Side-chain swaps in a minibinder against ribosomal protein uS4

A phenylalanine on one of the target's helices is the landmark of this site, offering its ring to a binder amid many charged neighbors. The target is small ribosomal subunit protein uS4 from Methylobacillus flagellatus, and our binder is a helical miniprotein of 78 residues.

Here is the target sequence: MSRFTGPRLKVMRALGIDLPGLSRKTIEARPTPPGQHGAKNTRRKKSDFGVKLQEKQKLRFNYGLSEKQLRRLMVDARKGKSPTGETLLQLLERRLDNVVFRAGFAPTIAAARQLVTHRHVMLNGKSVNIPSIRVRVGDEISLKASSTKLPIVVETLANPPLTRPEWISWAEQSQQAKVAHLPAAEDVPFPVDVQQVVEYYANRL

And here is the starting binder: DQAEANMYATFDEYDALMDEAGEGGVKPHKSPEILAKMDAMVQAMRDAGHSEEEIADVMEYVRKEQYSLFGMTPEDVQ

Here is the predicted structure of the unmutated complex.
Amino acid sequence: MSRFTGPRLKVMRALGIDLPGLSRKTIEARPTPPGQHGAKNTRRKKSDFGVKLQEKQKLRFNYGLSEKQLRRLMVDARKGKSPTGETLLQLLERRLDNVVFRAGFAPTIAAARQLVTHRHVMLNGKSVNIPSIRVRVGDEISLKASSTKLPIVVETLANPPLTRPEWISWAEQSQQAKVAHLPAAEDVPFPVDVQQVVEYYANRL
Amino acid sequence: DQAEANMYATFDEYDALMDEAGEGGVKPHKSPEILAKMDAMVQAMRDAGHSEEEIADVMEYVRKEQYSLFGMTPEDVQ
């Protein structure tokens, strides 16, 4: 079950940003965060700890991850030769459920994850059901032929929540996404200060 | 220092409990374990030297997170 079954807009207001993996809706109607929303004109500085906490939660809520899952990815990101923050963002974007979302098959990552777990998704011509599969360059993602008729898929492909990122190439005739190259930190579709996340976990994993 | 490390560990444990509650369909206000952990989070921040204003700000965010993720109302948390 998705951890984010409640009102998604309130989570985005609590964090003060749009999280496209979590909800198609935006917060443009309200320029101030919910914690500062109209009740009192109080301008509190967030503590250094509070900033790190909230930046970390942006990643969890956008990508629909448990704390355990994010910690595992952080451990993996530290093993690489590249800067940890950039590597973490790459690993997050490379999840199969996120790729299904970024390709335009589903309106949120939660919906994309359901497509995966219910075996609607084909990876390199094979049915798969593991949302955490880490895609590689050259991987081809599509849906089963019968699954292309699902209303949520048809509606999303007709009006996708985001423009497909340049690292995903799209073949319209076959409705197939291909990973053209690995994603960069700049491809993450919401503002996050990943250094704060790295520091949240510093010396603790 | 040790107080700061304990604060982070307490918040990590809270997040794990919240993840489990989400999987099991248990609202946070019905979990004595989560309620106790929230009290421990406040004390851990205090022990780490955070002001009562900073603690209130963080815990306000924590409660808003709960309301959003679990569909809770202010009456549920009281």

All structures and binding effects here are computed estimates, and none has been checked by experiment.

That phenylalanine is target F49, and M7, Y8 and F11 of the binder's first helix gather around it. Further along this helix, D12, D15 and D19 pair with target arginines and a lysine. The binder's third helix lays Y61 across target A14, L15, L53, Q54 and Q57. We compare each mutant with the best design so far, initially the starting binder.

1. The swaps Y8I, E54H and Y61S together give a far poorer predicted binder. Beforehand, binder Y8 rests against target F49, Y200 and R204, E54 meets target S47, and Y61 covers the patch around target L53. The mutant cannot be placed reliably, so its contacts are unknown. Losing both rings is a plausible cause, but we cannot blame any single swap.

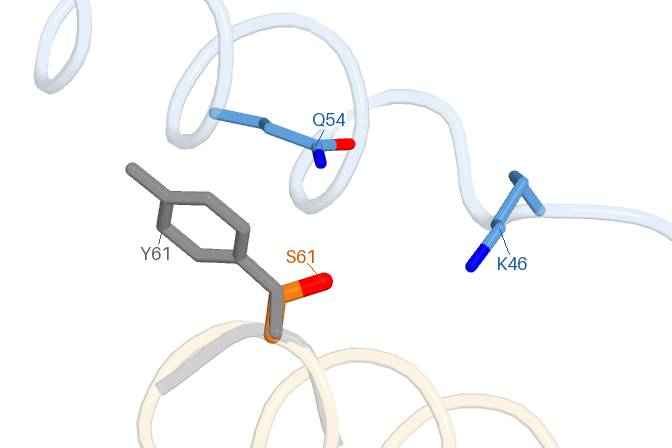
Y61S near target K46 and Q54, with the old binder laid onto the new pose, the old side chain gray, the new one orange and target residues blue. The close-ups each come from a single predicted structure, whose polar contacts are dashed; the text counts only contacts that most of the models share.

2. A56Y, in the third helix, leaves predicted binding about the same. The alanine has no lasting contact with the target, and the tyrosine only grazes target Q36 and H37. A ring at this fringe seems to bury too little surface to matter, and alanine stays.

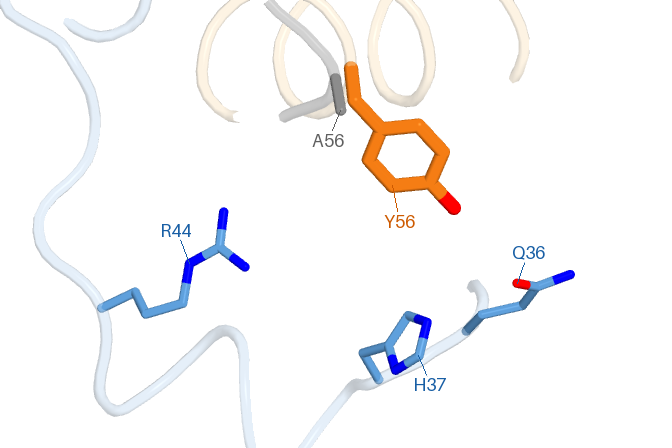
A56Y with target Q36, H37 and R44.

3. With F11I, D15Y and Y61N, the mutant underperforms in silico. Isoleucine at binder position 11 keeps target F49 but loses L53. Tyrosine at 15 gives up the salt bridges to target K56 and R60, while asparagine at 61 hardly reaches the patch the ring covered. The binder also shifts. Thinner hydrophobic packing could explain the result, although the swaps are not separated.

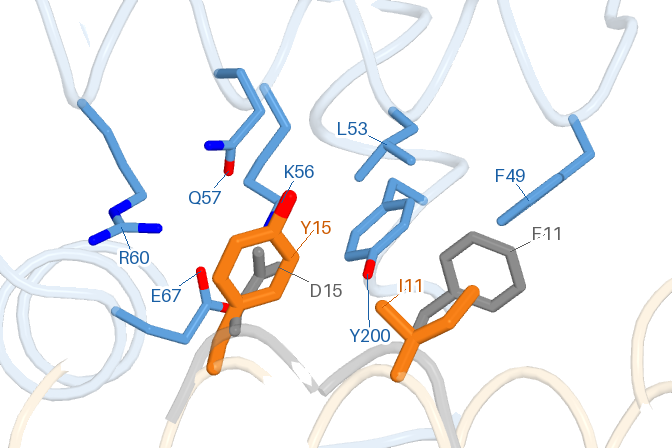
D15Y and F11I among target F49, L53, K56, Q57, R60 and E67.

4. S68I is predicted to diminish binding. This third-helix serine touches target K10 and V11 and hydrogen-bonds to the V11 backbone. Isoleucine loses that bond and reaches target F4, V11, L15 and F61, while binder D12 loses its salt bridge to target R204. The branched side chain may be too bulky to fit without disturbing the rest of the interface.

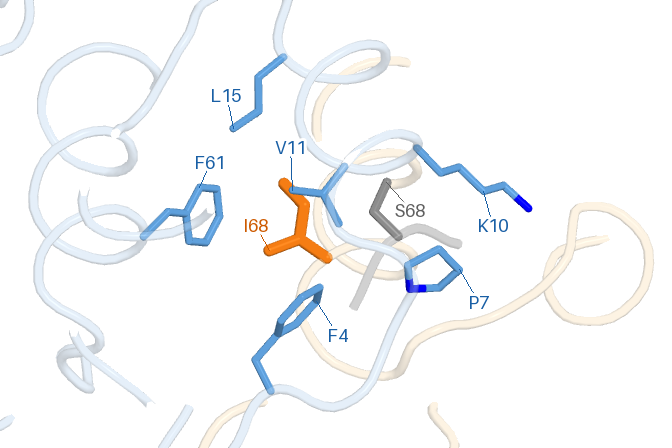
S68I with target F4, K10, V11, L15 and F61.

5. Combining Y61M, E65M and L69I makes little difference by the score, and none is kept. Methionine at binder position 61 still lies against target L53 and Q54, methionine at 65 trades a hydrogen bond to target Q57 for packing, and I69 retains target F61. As the binder shifts, its S68 leaves target V11 and its D57 pairs with target R43, so gains and losses may cancel.

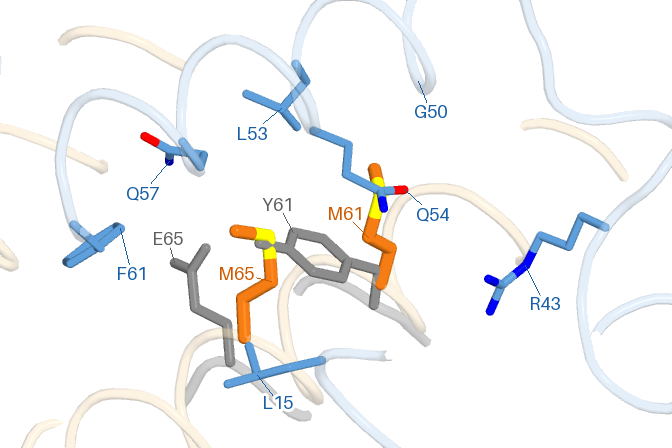
Y61M and E65M near target G50, L53, Q54, Q57 and F61.

6. The mutant carrying S51T, Y61F and S68A performs on a par with the starting binder in silico. Binder position 51, in a loop, makes no lasting contact either way. Phenylalanine keeps most of the tyrosine's packing, and alanine stays against target K10 and V11 without serine's hydrogen bond. Both hydroxyls look dispensable in this combination, but the starting binder remains our reference.

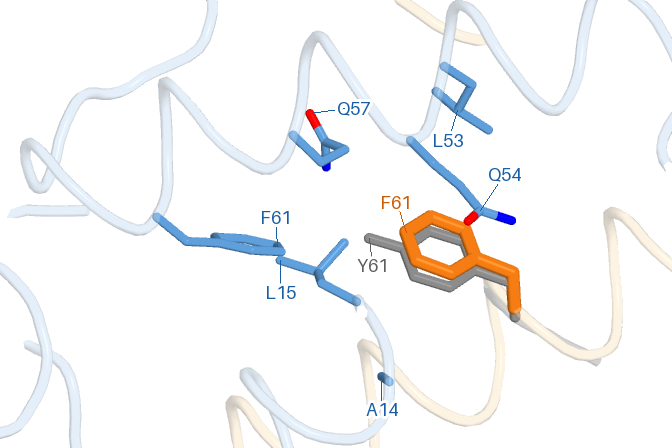
Y61F against target A14, L15, L53, Q54 and Q57.

7. K64N has no appreciable effect on predicted binding. The third-helix lysine only brushes target A14, and asparagine is just as tentative with target K10 and A14. There is apparently little here to lose or gain, and we keep lysine.

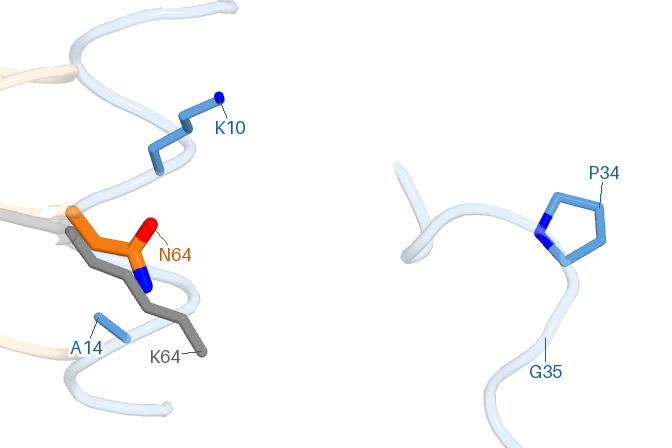
K64N with target K10, A14, P34 and G35.

8. Y8W is far inferior by the score. The binder's tyrosine sits among target F49, Y200 and R204, whereas the tryptophan mutant yields no dependable bound arrangement. Perhaps the larger double ring does not fit, though we have no new contacts to confirm it. Being aromatic is evidently not enough here.

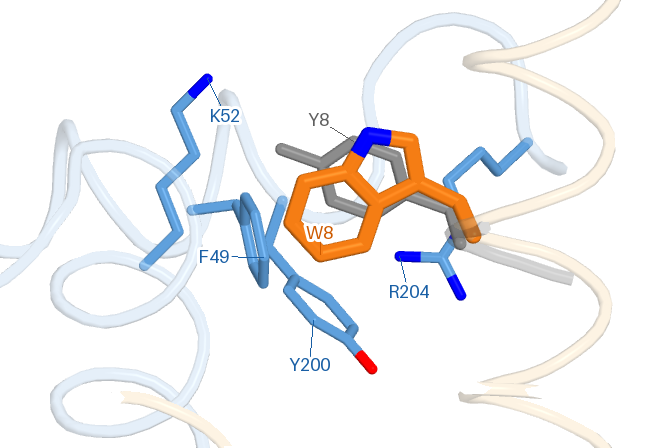
Y8W among target F49, K52, Y200 and R204.

9. D19H makes a poorer predicted binder. This first-helix aspartate forms a salt bridge with target R60, touches S66 and hydrogen-bonds to the backbone of target E67. Histidine preserves only the S66 contact, and the binder moves. A small carboxylate probably suits the spot because it can serve an arginine and a backbone amide at once.

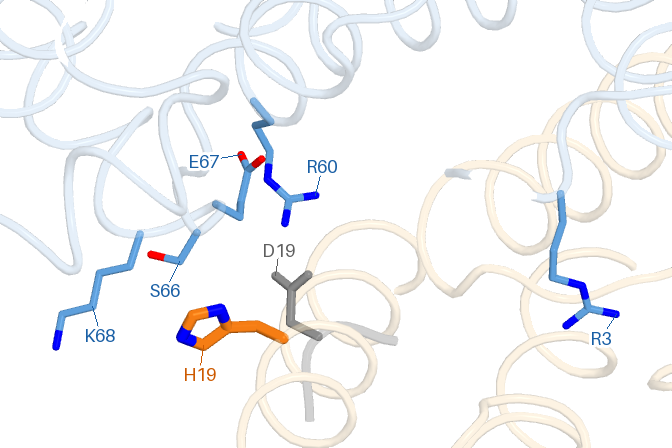
D19H with target R60, S66, E67 and K68.

10. Together, D15Y, G22Q and Y61F are predicted to boost binding. Binder D15 pairs with target K56 and R60 but also lies near the negative target E67. Tyrosine removes that likely repulsion and packs against target L53, Q57 and E67. Binder Q22 merely skims target R3 and F4, and binder F61 holds most of the old patch. Position 15 is a tempting explanation, but it is not isolated, and D15Y also appears in mutant 3, so context seems to matter. All three swaps enter the best design so far.

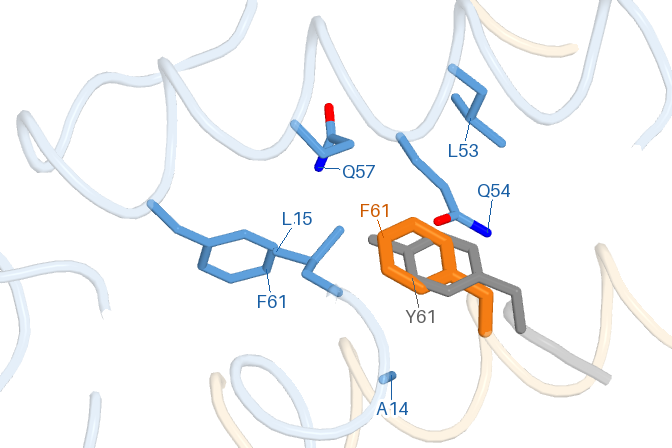
Y61F with target L15, L53, Q54 and Q57.

11. Adding M7R, E65I and S68A leaves the design level in silico. Arginine at binder position 7 leans on target F49 as methionine does, presumably through its hydrocarbon stem. I65 exchanges the hydrogen bond to target Q57 for contact with target V11 and A14, and A68 stays on V11. These look like even trades, and none carries forward.

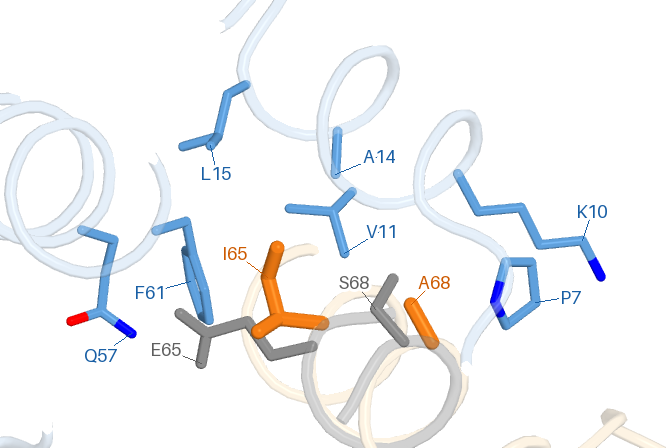
S68A and E65I near target P7, V11, A14, Q57 and F61.

12. Y8I, on its own, underperforms the best design so far in silico. Isoleucine touches the same target residues as tyrosine, F49, Y200 and R204, so the list of partners does not explain the loss. One possibility is that a side chain branching close to the backbone fits them less snugly.

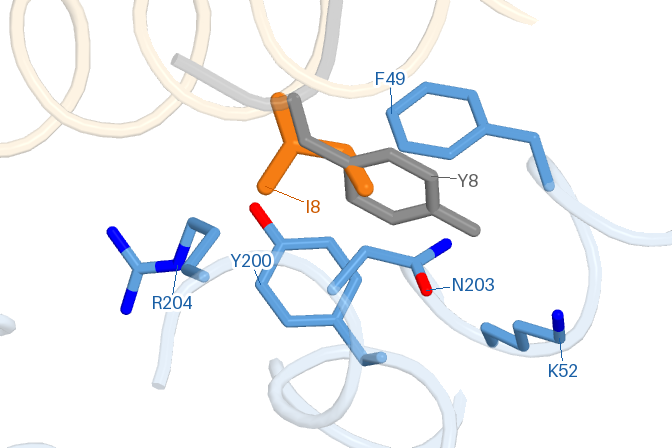
Y8I with target F49, Y200, N203 and R204.

13. V26G, E65M and L69I produce an equivalent predicted binder and are set aside. Binder position 26 is in a loop with no persistent target contact. M65 drops the hydrogen bond to target Q57 and lies on target L15 and F61, while I69 keeps the leucine's contact with that same ring. Packing again seems able to stand in for the bond at 65.

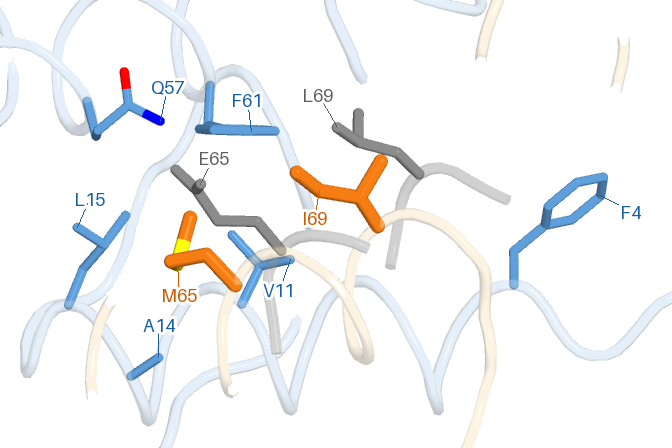
E65M and L69I near target L15, Q57 and F61.

14. S68A alone is slightly superior by the score. In this background the binder's serine hydrogen-bonds to the backbone of target P7 and touches V11; alanine nestles against target K10 and V11. A small nonpolar group appears to suit this close approach. The gain is modest and does not show in the combinations of mutants 6 and 11, but A68 joins the best design so far.

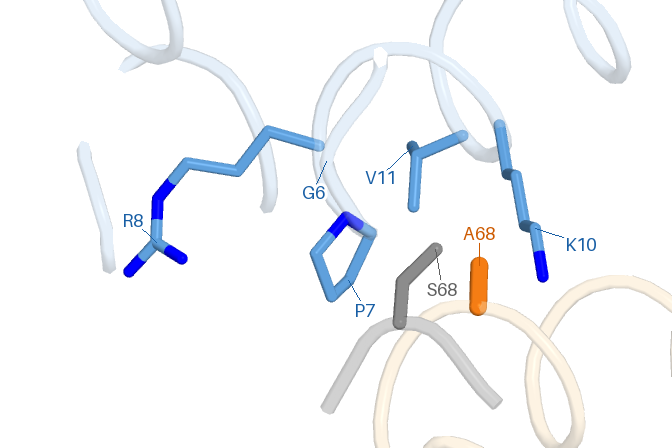
S68A with target P7, K10 and V11.

15. With A9H, predicted binding is essentially unchanged. The first-helix alanine scarcely reaches target R204, and histidine finds no regular partner. This position probably faces away from the interface, and it remains alanine.

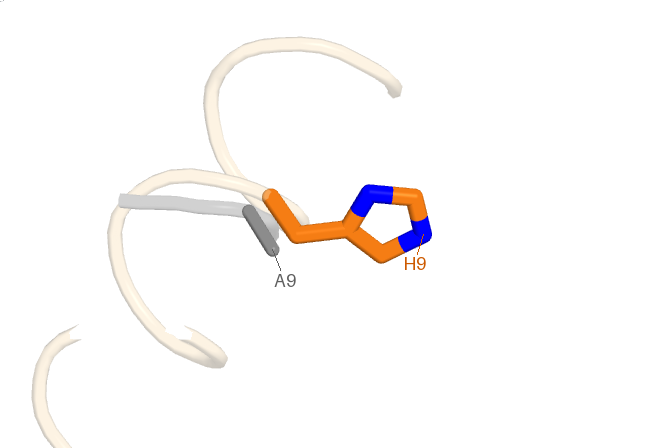
A9H, with no target residue close enough to be drawn.

16. F61M in the binder comes out about even by the score. Methionine retains target L15, L53 and Q54, gives up Q57 and picks up A14. As in mutant 5, a long hydrophobic side chain seems to do the ring's job. Phenylalanine stays.

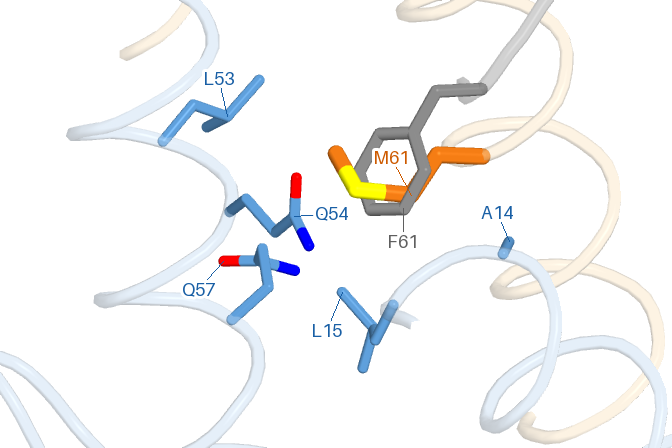
F61M against target A14, L15, L53, Q54 and Q57.

17. A16D outperforms the best design so far in silico. Alanine at this first-helix position has no stable partner, but aspartate rests against target K68 and forms a salt bridge with target R71. Binder D12 gives up its own bridge to R71, so the benefit may come from placing a negative charge more favorably beside two basic residues. D16 carries forward.

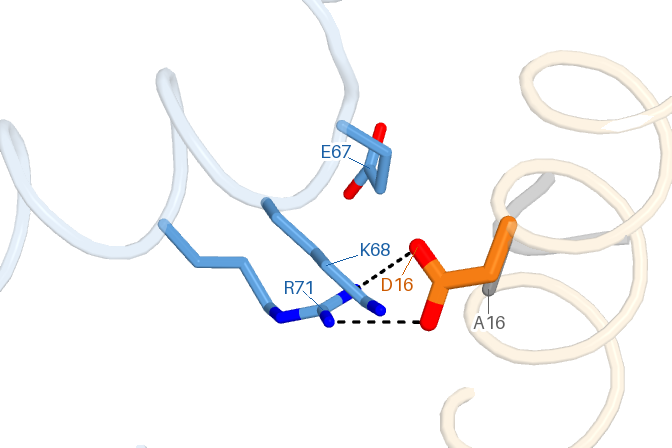
A16D with target E67, K68 and R71.

18. Y8L, D16E and E54H together are predicted neither to boost nor to diminish binding, and are not adopted. Binder L8 holds target F49 and R204 but loses Y200. E16 preserves the contacts with target K68 and R71, H54 still meets target S47, and binder D12 regains its bridge to R71. Leucine may fit position 8 better than isoleucine does, or the other swaps may offset a loss.

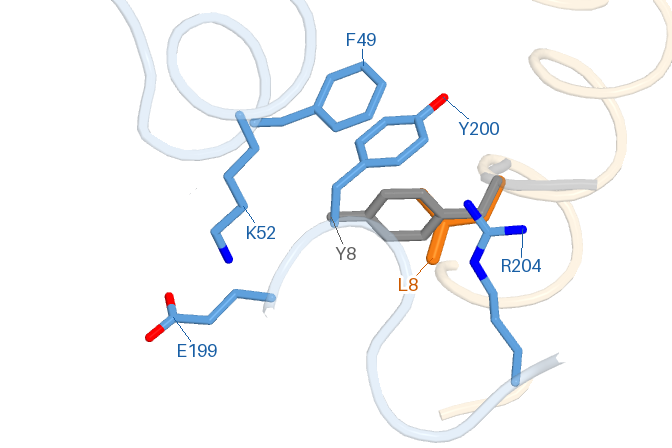
Y8L among target F49, K52, E199, Y200 and R204.

The best design overall is mutant 17, which carries D15Y, A16D, G22Q, Y61F and S68A. It is a far better predicted binder than the start, and its interface is modeled with confidence.

Its sequence is: DQAEANMYATFDEYYDLMDEAQEGGVKPHKSPEILAKMDAMVQAMRDAGHSEEEIADVMEFVRKEQYALFGMTPEDVQ

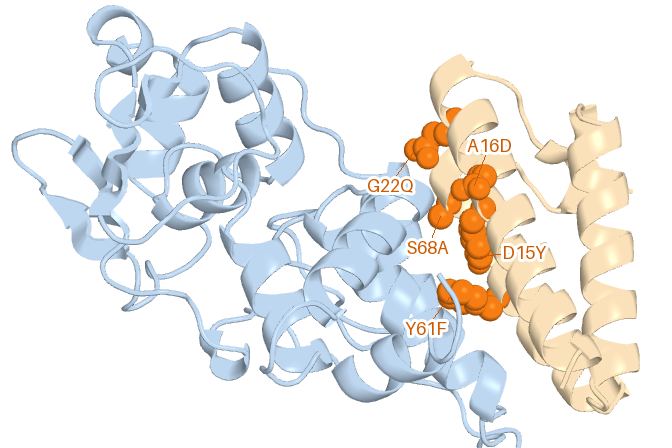
The whole final complex, with the target pale blue, the binder pale orange and the side chains that differ from the start as orange spheres.

So what does this target want? On the binder's first helix, the predictions favor hydrophobic cover for target F49, with tyrosine at 8 and phenylalanine at 11, though the latter is never varied alone. They favor acids facing the target's arginines: aspartate at 19 for R60, and aspartate or perhaps glutamate at 16 for R71, while the unvaried D12 pairs with R204. At binder position 15, beside target E67, the favored design has a neutral tyrosine, supported only in combination with other swaps.

On the third helix, the predictions favor a sizable hydrophobic side chain at 61, whether phenylalanine, tyrosine or methionine, and a small one at 68, with alanine slightly ahead. Positions 65 and 69 appear tolerant of the hydrophobic alternatives tried, and the swaps at 9, 56 and 64 offer little. The predictions argue against tryptophan or isoleucine at 8, histidine at 19 and isoleucine at 68 and, less certainly, against short polar side chains at 61.